# Minibinder variants against a fatty acyl-CoA reductase

Target, a fatty acyl-CoA reductase sequence that may be a single domain: MDLGRVQHFLQGTTILIIGATGFLAKVFLEKVLRVQPDIKKLYLLLRASNSDIASQRLQNEVIQTDLFRVLRDKWGKDFDSFISQKVVVVAGDISLENFGLENVNLQNEMLEEIDIIVNFAACTKFHER

Starting binder, 88 residues: MTGEEFLKSYREAKEFAKRMSERIKIILQFDEEKQIGLFVDLDGNLLKALDFTEEGDMRMLDAEPVNLDEMTPEEMEELLKKVKEKFQ

Computed backbone of the complex, before any changes:
Amino acid sequence: MDLGRVQHFLQGTTILIIGATGFLAKVFLEKVLRVQPDIKKLYLLLRASNSDIASQRLQNEVIQTDLFRVLRDKWGKDFDSFISQKVVVVAGDISLENFGLENVNLQNEMLEEIDIIVNFAACTKFHER
Amino acid sequence: MTGEEFLKSYREAKEFAKRMSERIKIILQFDEEKQIGLFVDLDGNLLKALDFTEEGDMRMLDAEPVNLDEMTPEEMEELLKKVKEKFQ
Repeated sequence: MDLGRVQHFLQGTTILIIGATGFLAKVFLEKVLRVQPDIKKLYLLLRASNSDIASQRLQNEVIQTDLFRVLRDKWGKDFDSFISQKVVVVAGDISLENFGLENVNLQNEMLEEIDIIVNFAACTKFHER
Repeated sequence: MTGEEFLKSYREAKEFAKRMSERIKIILQFDEEKQIGLFVDLDGNLLKALDFTEEGDMRMLDAEPVNLDEMTPEEMEELLKKVKEKFQ
């Protein structure tokens, strides 16, 4: 298995995940967190009207699903803390000039931290899910 | 994903990366249909390929030395097929 190569490549990195209407990006998030818990941070850019709605989408559609059951079992009582430390959901839209970000401090943090962009975007023909 | 669709999506991600930060060095562009991803630097050099399925573990391979900024859609589509075959 090439798990050690993936772990080494991702160690200490900060990733921004964009695009993709959902499921495959969610699978990617779970696998990275499970395989490389020493990742520095994962920003998840979601189209949502505000950060509270984006956070609810993370909880309802991702973190609380069966997809994350193995990860929840691994971390037990520390799971919520682990997710809070590693995952930052951002309400935004890459098509906008300022990416739709309201928070200047968050934008500056992203500019200083992100090493890798992970893009699941489909072409516009298949769309915006 | 066709080679044309992949290149378009990759170029959009690269333009976004450049607008966002000079720090960002790598794009991981996925072909959702083949469930593979390509790590590419901002000069277009292919670095590594990533295999990933819903049920399997992630695997990573070193890539051949190609530059995506120099590829035709047809060449890109062939590359995506070759990468998928290497993981099978």

The site centred on the target's Ile116–Asn119 strand, which paired with the binder's first strand. The binder's first helix lay against a hydrophobic patch that included target Leu16, Ile94, Phe99 and Leu111. Later binder strands and loops met a helical surface bearing target Val6, Phe9, Leu24, Phe28 and Lys31.

All structures and outcomes here were computed, and none was tested by experiment. Each variant was built on and compared with the best design up to that point, called the parent.

## Ala13→Ile and Phe16→Ile

With Ala13→Ile and Phe16→Ile in the binder's first helix, computed binding stayed about level, and the parent was retained. Phe16 had spanned target Leu16, Ile18, Ile94, Phe99 and Ile117, whereas isoleucine reached only Ile94. Ile13 added a contact with target Ile117, perhaps compensating. Binder Ser9 also lost its hydrogen bonds to target Asn119, at no evident net cost.

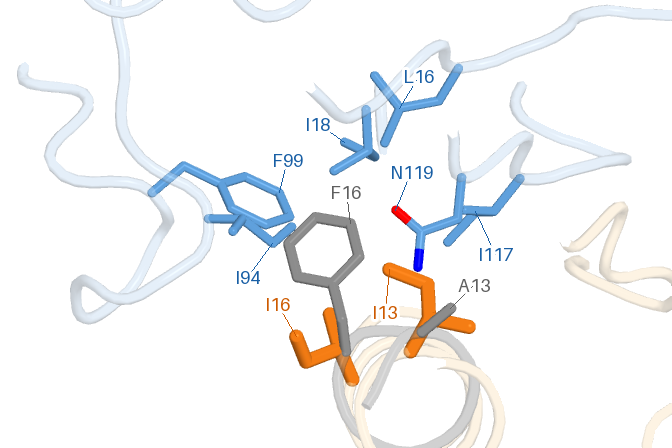
Phe16→Ile and Ala13→Ile with target Leu16, Ile94, Phe99, Ile117 and Asn119, showing old side chains in gray, new ones in orange and target residues in blue. Here and below, any dashes link polar atoms that lie close in one sampled model; some don't hold up in repeat predictions, and the text doesn't count them.

## Ile24→Val

Ile24→Val, in the loop before the binder's first strand, sent computed binding up, and this variant became the parent. Valine kept isoleucine's hydrophobic contacts with target Ile114 and Ile117. Binder Gln29 gained a hydrogen bond to the backbone of target Asn119, while a few helix contacts lapsed. The smaller side chain may have let the paired strands settle more comfortably.

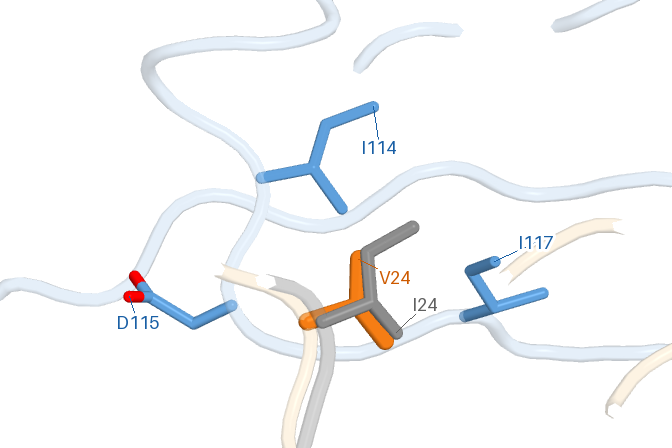
Ile24→Val with target Ile114, Asp115 and Ile117.

## Phe16→Met and Leu61→Ile

Computed binding went down with Phe16→Met and Leu61→Ile, so neither was kept. Met16 held the ring's contacts with target Phe99 and Ile117 and added Ile18 and Ile94. Binder residue 61, on the fourth strand, only grazed target Arg5 either way. Binder Gln29 lost its bond to the target's Asn119 backbone, but the contacts did not clearly explain the decline.

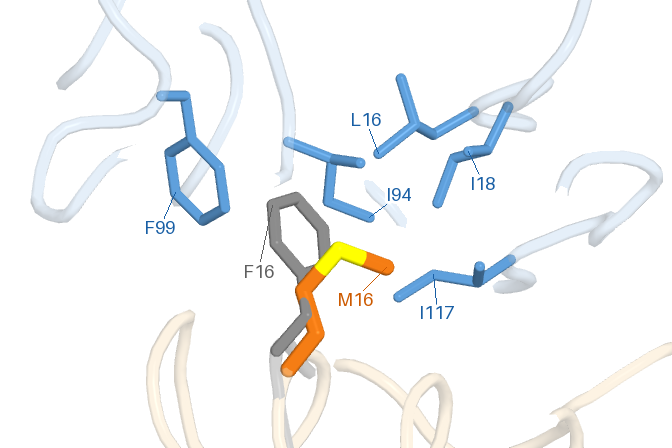
Phe16→Met with target Leu16, Ile18, Ile94, Phe99 and Ile117.

## Leu61→Tyr

Leu61→Tyr left computed binding essentially unchanged and was not adopted. Like leucine, tyrosine scarcely reached target Arg5, suggesting that this binder position was too peripheral for a ring to help.

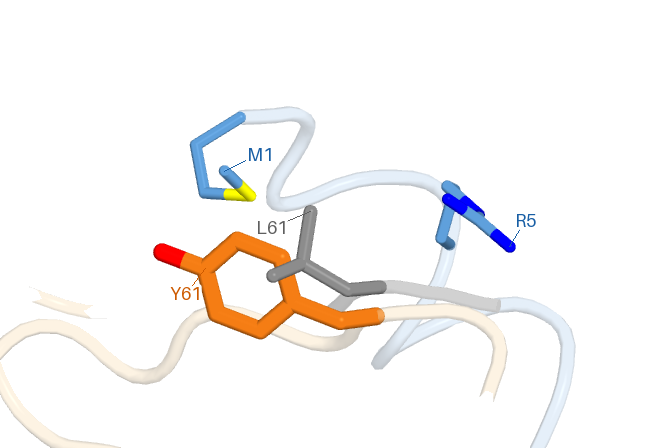
Leu61→Tyr with target Met1 and Arg5.

## Ser9→Asn and Ile26→Arg

Ser9→Asn with Ile26→Arg lowered computed binding, and the parent stood. In the binder's helix, Asn9 kept serine's backbone bond to target Asn119 but traded the side-chain bond for one to the target's Ala122 backbone. On the first strand, Arg26 still lay against target Phe9 and Ile116 and added a backbone bond to Asp115. A charge beside those nonpolar residues may have been costly, though either replacement could have been responsible.

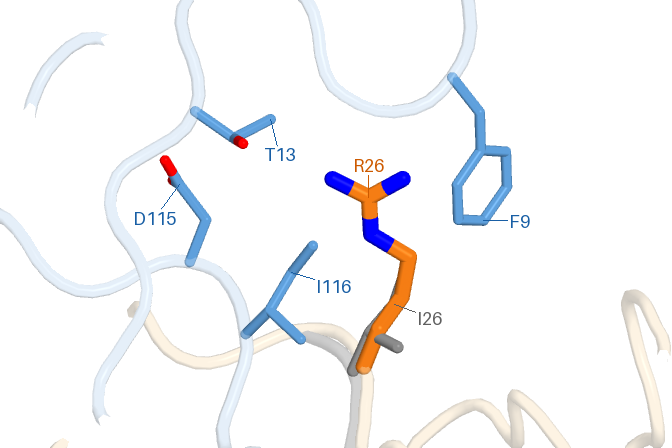
Ile26→Arg with target Phe9, Thr13, Asp115 and Ile116.

## Lys8→Arg and Lys25→Ile

Under Lys8→Arg and Lys25→Ile, computed binding went down sharply, and both were discarded. Binder residue 8 had no lasting target contact in either form. Ile25, just before the first strand, kept lysine's backbone bond to target Asp115 and added one to Ile117. However, binder Ser9 lost its bonds to target Asn119, and binder Ser21 its bond to target Leu111. A β-branched residue at 25 may have altered how the helix and strand sat.

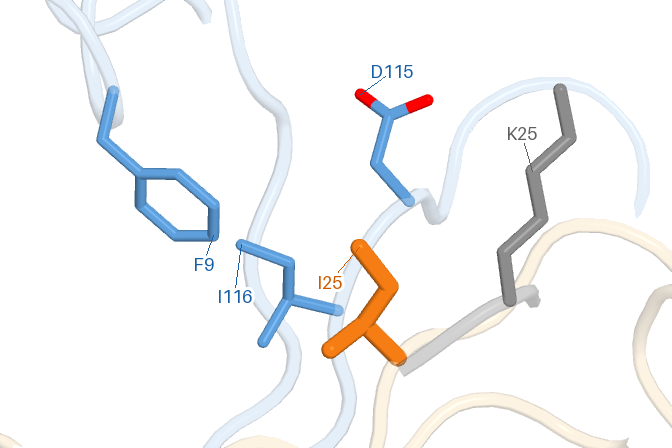
Lys25→Ile with target Phe9, Asp115 and Ile116.

## Gln29→Phe

The single replacement Gln29→Phe brought a steep fall in computed binding and was dropped. From the binder's first strand, glutamine had hydrogen-bonded to both the side chain and the backbone of target Asn119. Phenylalanine could only rest against that residue, and binder Ser9 lost its backbone bond to it too. The ring probably covered polar groups without offering them a partner.

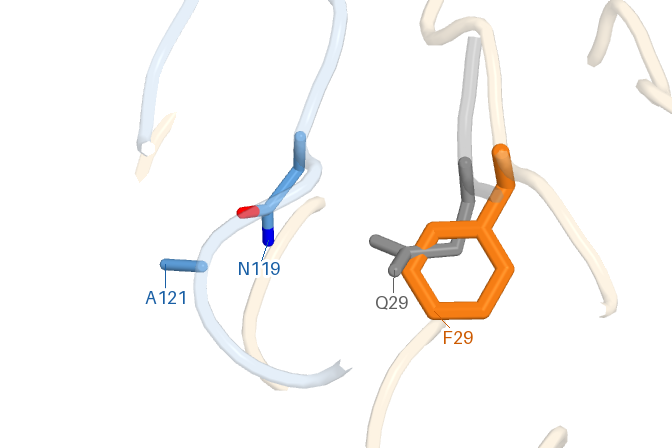
Gln29→Phe with target Asn119 and Ala121.

## Ser9→Tyr and Lys25→Thr

Computed binding fell a long way with Ser9→Tyr and Lys25→Thr, leaving the parent in place. Tyr9 still touched target Ala122 but made none of serine's bonds to Asn119, and the binder shifted on the target. Thr25 echoed Ile25, adding a backbone bond to target Ile117 while binder Ser21 lost its bond to target Leu111. Bulk at 9 and branching at 25 were both plausible causes.

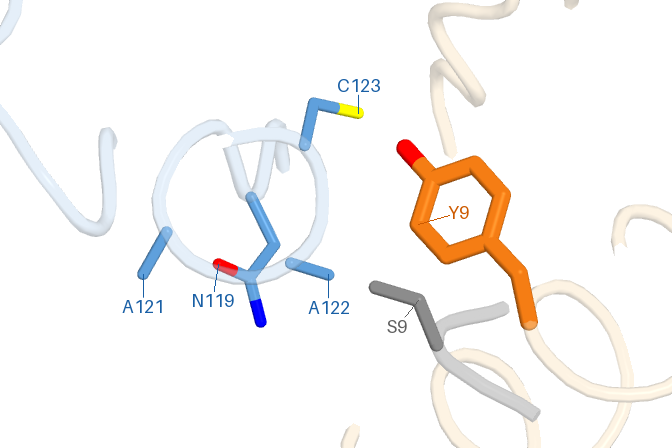
Ser9→Tyr with target Asn119, Ala121, Ala122 and Cys123.

## Glu32→Ile and Phe39→Met

Glu32→Ile and Phe39→Met made no appreciable difference to computed binding and were not carried forward. Binder loop residue 32 switched its contact from target Leu24 to Phe120. On the second strand, Met39 touched target Phe9 as the ring had. Both changes appeared to exchange one contact for a comparable one.

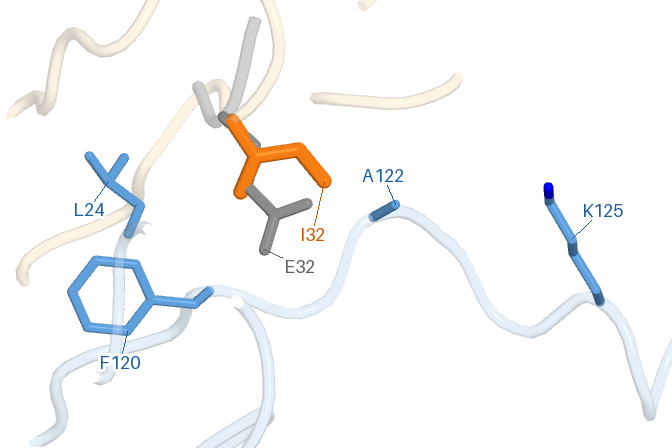
Glu32→Ile with target Leu24, Phe120, Ala122 and Lys125.

## Leu28→Gly

After Leu28→Gly, computed binding held steady and the parent remained. Removing this side chain from the binder's first strand ended its packing against target Phe28 and Val118, but the backbone bonds to Ile117 and Asn119 survived. The position seemed to contribute mainly through strand pairing.

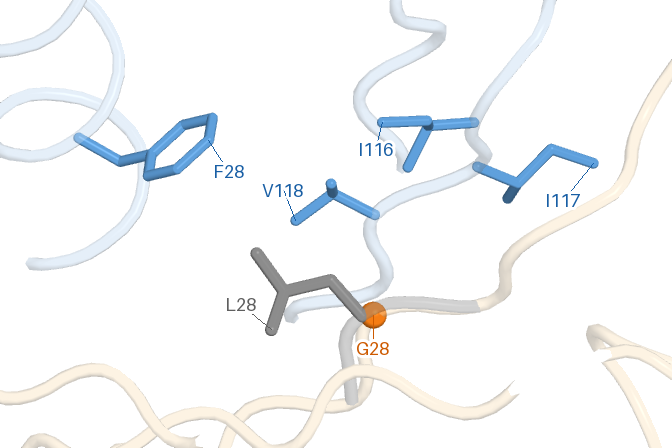
Leu28→Gly with target Phe28, Ile116, Ile117 and Val118.

## Ile26→Arg and Ile27→Val

Combining Ile26→Arg with Ile27→Val took computed binding down, and the pair was set aside. Arg26 again lay against target Phe9 and Ile116 with an extra backbone bond to Asp115. The shorter Val27 nearly lost isoleucine's contact with target Ile117. Two declines sharing Arg26 cast suspicion on its charge, although it was never tested alone.

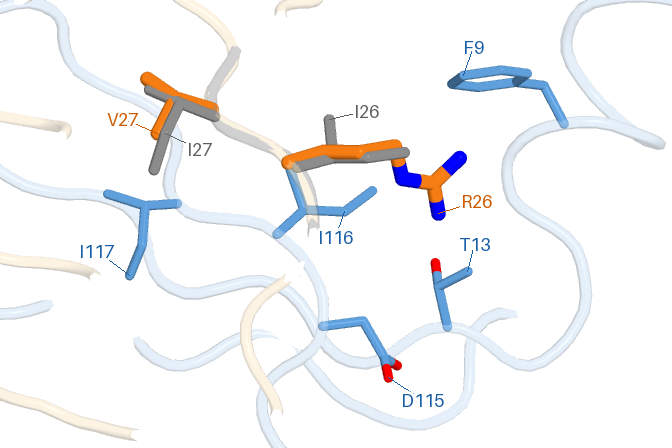
Ile26→Arg and Ile27→Val with target Phe9, Asp115, Ile116 and Ile117.

## Arg19→Lys and Gln29→Ala

Arg19→Lys and Gln29→Ala drove computed binding far down and were not kept. Binder helix residue 19 had no persistent target contact before or after. Ala29 lost all of glutamine's contacts with target Asn119, and binder Ser9 lost its bonds there as well. Taken with the phenylalanine variant, this suggested that position 29 needed a hydrogen-bonding side chain.

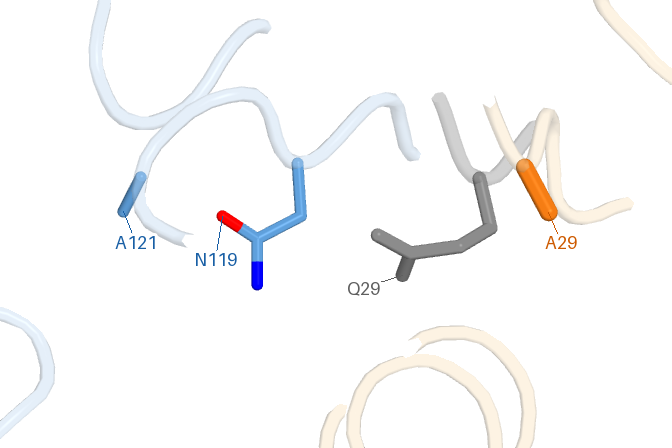
Gln29→Ala with target Asn119 and Ala121.

## Lys25→Arg

Computed binding was much the same with Lys25→Arg, so the parent stayed. Arginine preserved the backbone bond to target Asp115 without the extra Ile117 bond seen for isoleucine and threonine. This was consistent with the binder loop accommodating a long, positively charged side chain more easily than a β-branched one.

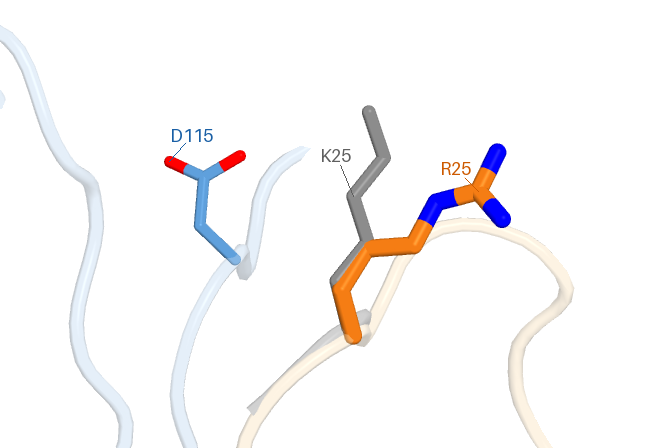
Lys25→Arg with target Asp115.

## Lys8→Leu

Lys8→Leu had little effect on computed binding and was not taken up. Neither side chain made a stable contact from the binder's helix to the target, which probably explained why the charge was dispensable.

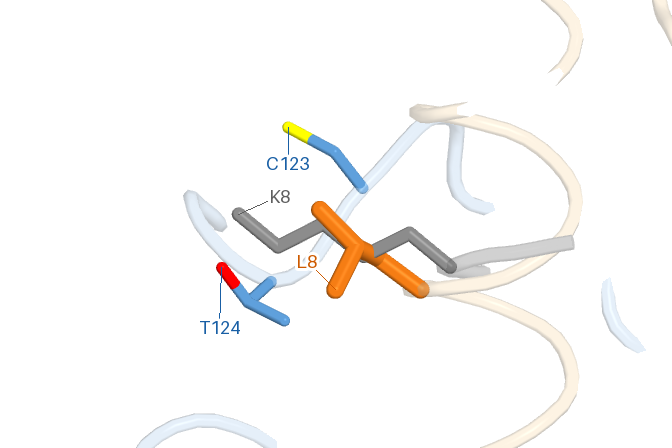
Lys8→Leu with target Cys123 and Thr124.

## Ile26→Tyr and Met58→Gly

With Ile26→Tyr and Met58→Gly, computed binding went up, and the variant became the new parent. Tyr26 kept the packing against target Ile116 and the backbone bond to Ile117 but no longer touched Phe9. On the binder's fourth strand, Met58 had leaned on target Val6 and Lys31, whereas Gly58 formed a backbone-to-backbone hydrogen bond with Val6.

Binder Leu50 also met target Val6, and binder Lys48 no longer sat near the like charge of target Arg5. Binder Arg19 gained contacts with target Glu97 and Phe99. Removing the methionine may have let the target's N-terminal segment approach more closely, but the two replacements were not tested separately.

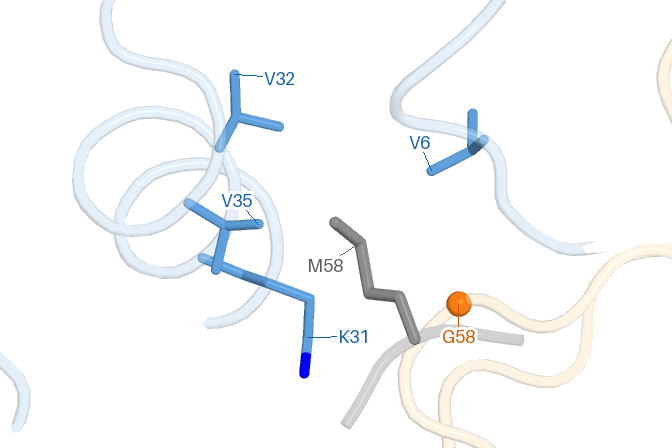
Met58→Gly with target Val6, Lys31, Val32 and Val35.

## Tyr26→Trp and Phe39→Val

Tyr26→Trp and Phe39→Val left computed binding about where it was, and the parent was kept. Trp26 retained tyrosine's contacts and also reached target Phe9, while the smaller Val39 lost the ring's contact with target Ile116. Gain and loss on this nonpolar surface may have cancelled.

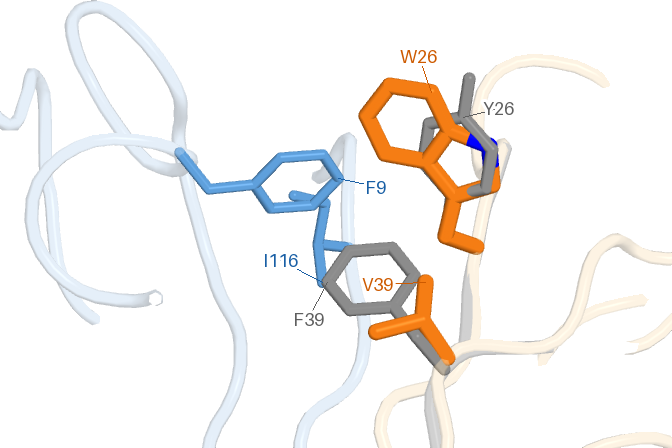
Tyr26→Trp and Phe39→Val with target Phe9 and Ile116.

## Lys8→Tyr

No clear change in computed binding followed Lys8→Tyr, and it was not adopted. Tyrosine reached target Cys123, which lysine had not. Further along the binder's helix, Phe16 lost contact with target Leu16 and Ile94, and Arg19 lost its bond to target Glu97, possibly offsetting any benefit.

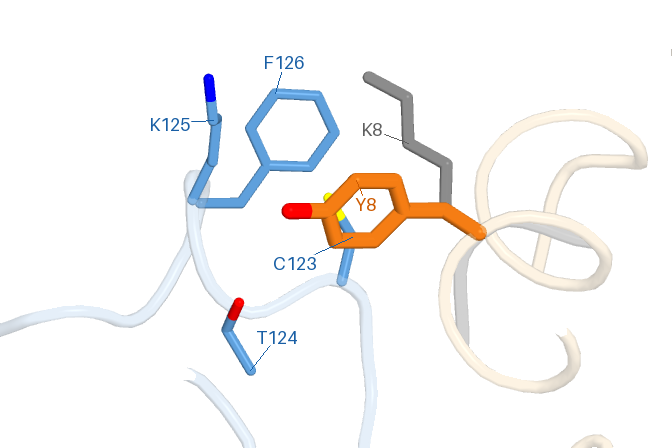
Lys8→Tyr with target Cys123, Thr124, Lys125 and Phe126.

## The resulting design

The best design carried Ile24→Val, Ile26→Tyr and Met58→Gly. Its computed binding was far above that of the starting binder, and its interface was predicted with confidence.

Final sequence: MTGEEFLKSYREAKEFAKRMSERVKYILQFDEEKQIGLFVDLDGNLLKALDFTEEGDGRMLDAEPVNLDEMTPEEMEELLKKVKEKFQ

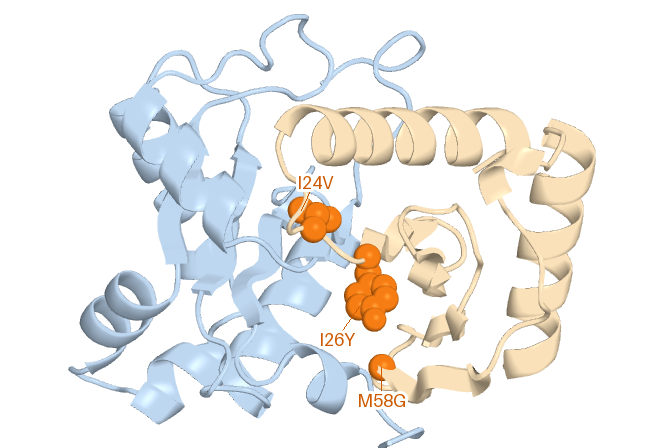
The whole final complex, with the target in pale blue, the binder in pale orange and side chains that differ from the start as orange spheres.

## What this target wants from a binder

The predictions favored backbone pairing between binder residues 25–30 and target Asp115–Asn119, with polar partners for Asn119. Glutamine at binder position 29 had the clearest support, since both variants lacking it fell sharply. Serine suited position 9, although its bonds were sometimes lost without penalty.

Around that pairing, the models favored nonpolar side chains: valine at binder position 24 against target Ile114 and Ile117, and an uncharged residue such as tyrosine at 26 against Ile116. Binder Phe16 and Met20 covered the target's Phe99 and Leu111 patch, while binder Phe30 and Phe52 covered target Leu24 and Phe28. Glycine at 58, favored in combination with Tyr26, allowed a backbone bond to target Val6.

The predictions argued against phenylalanine or alanine at binder position 29. From paired replacements only, they also cautioned against arginine at 26, β-branched residues at 25 and larger side chains at 9. Single replacements at 8, 28 and 61 barely moved computed binding.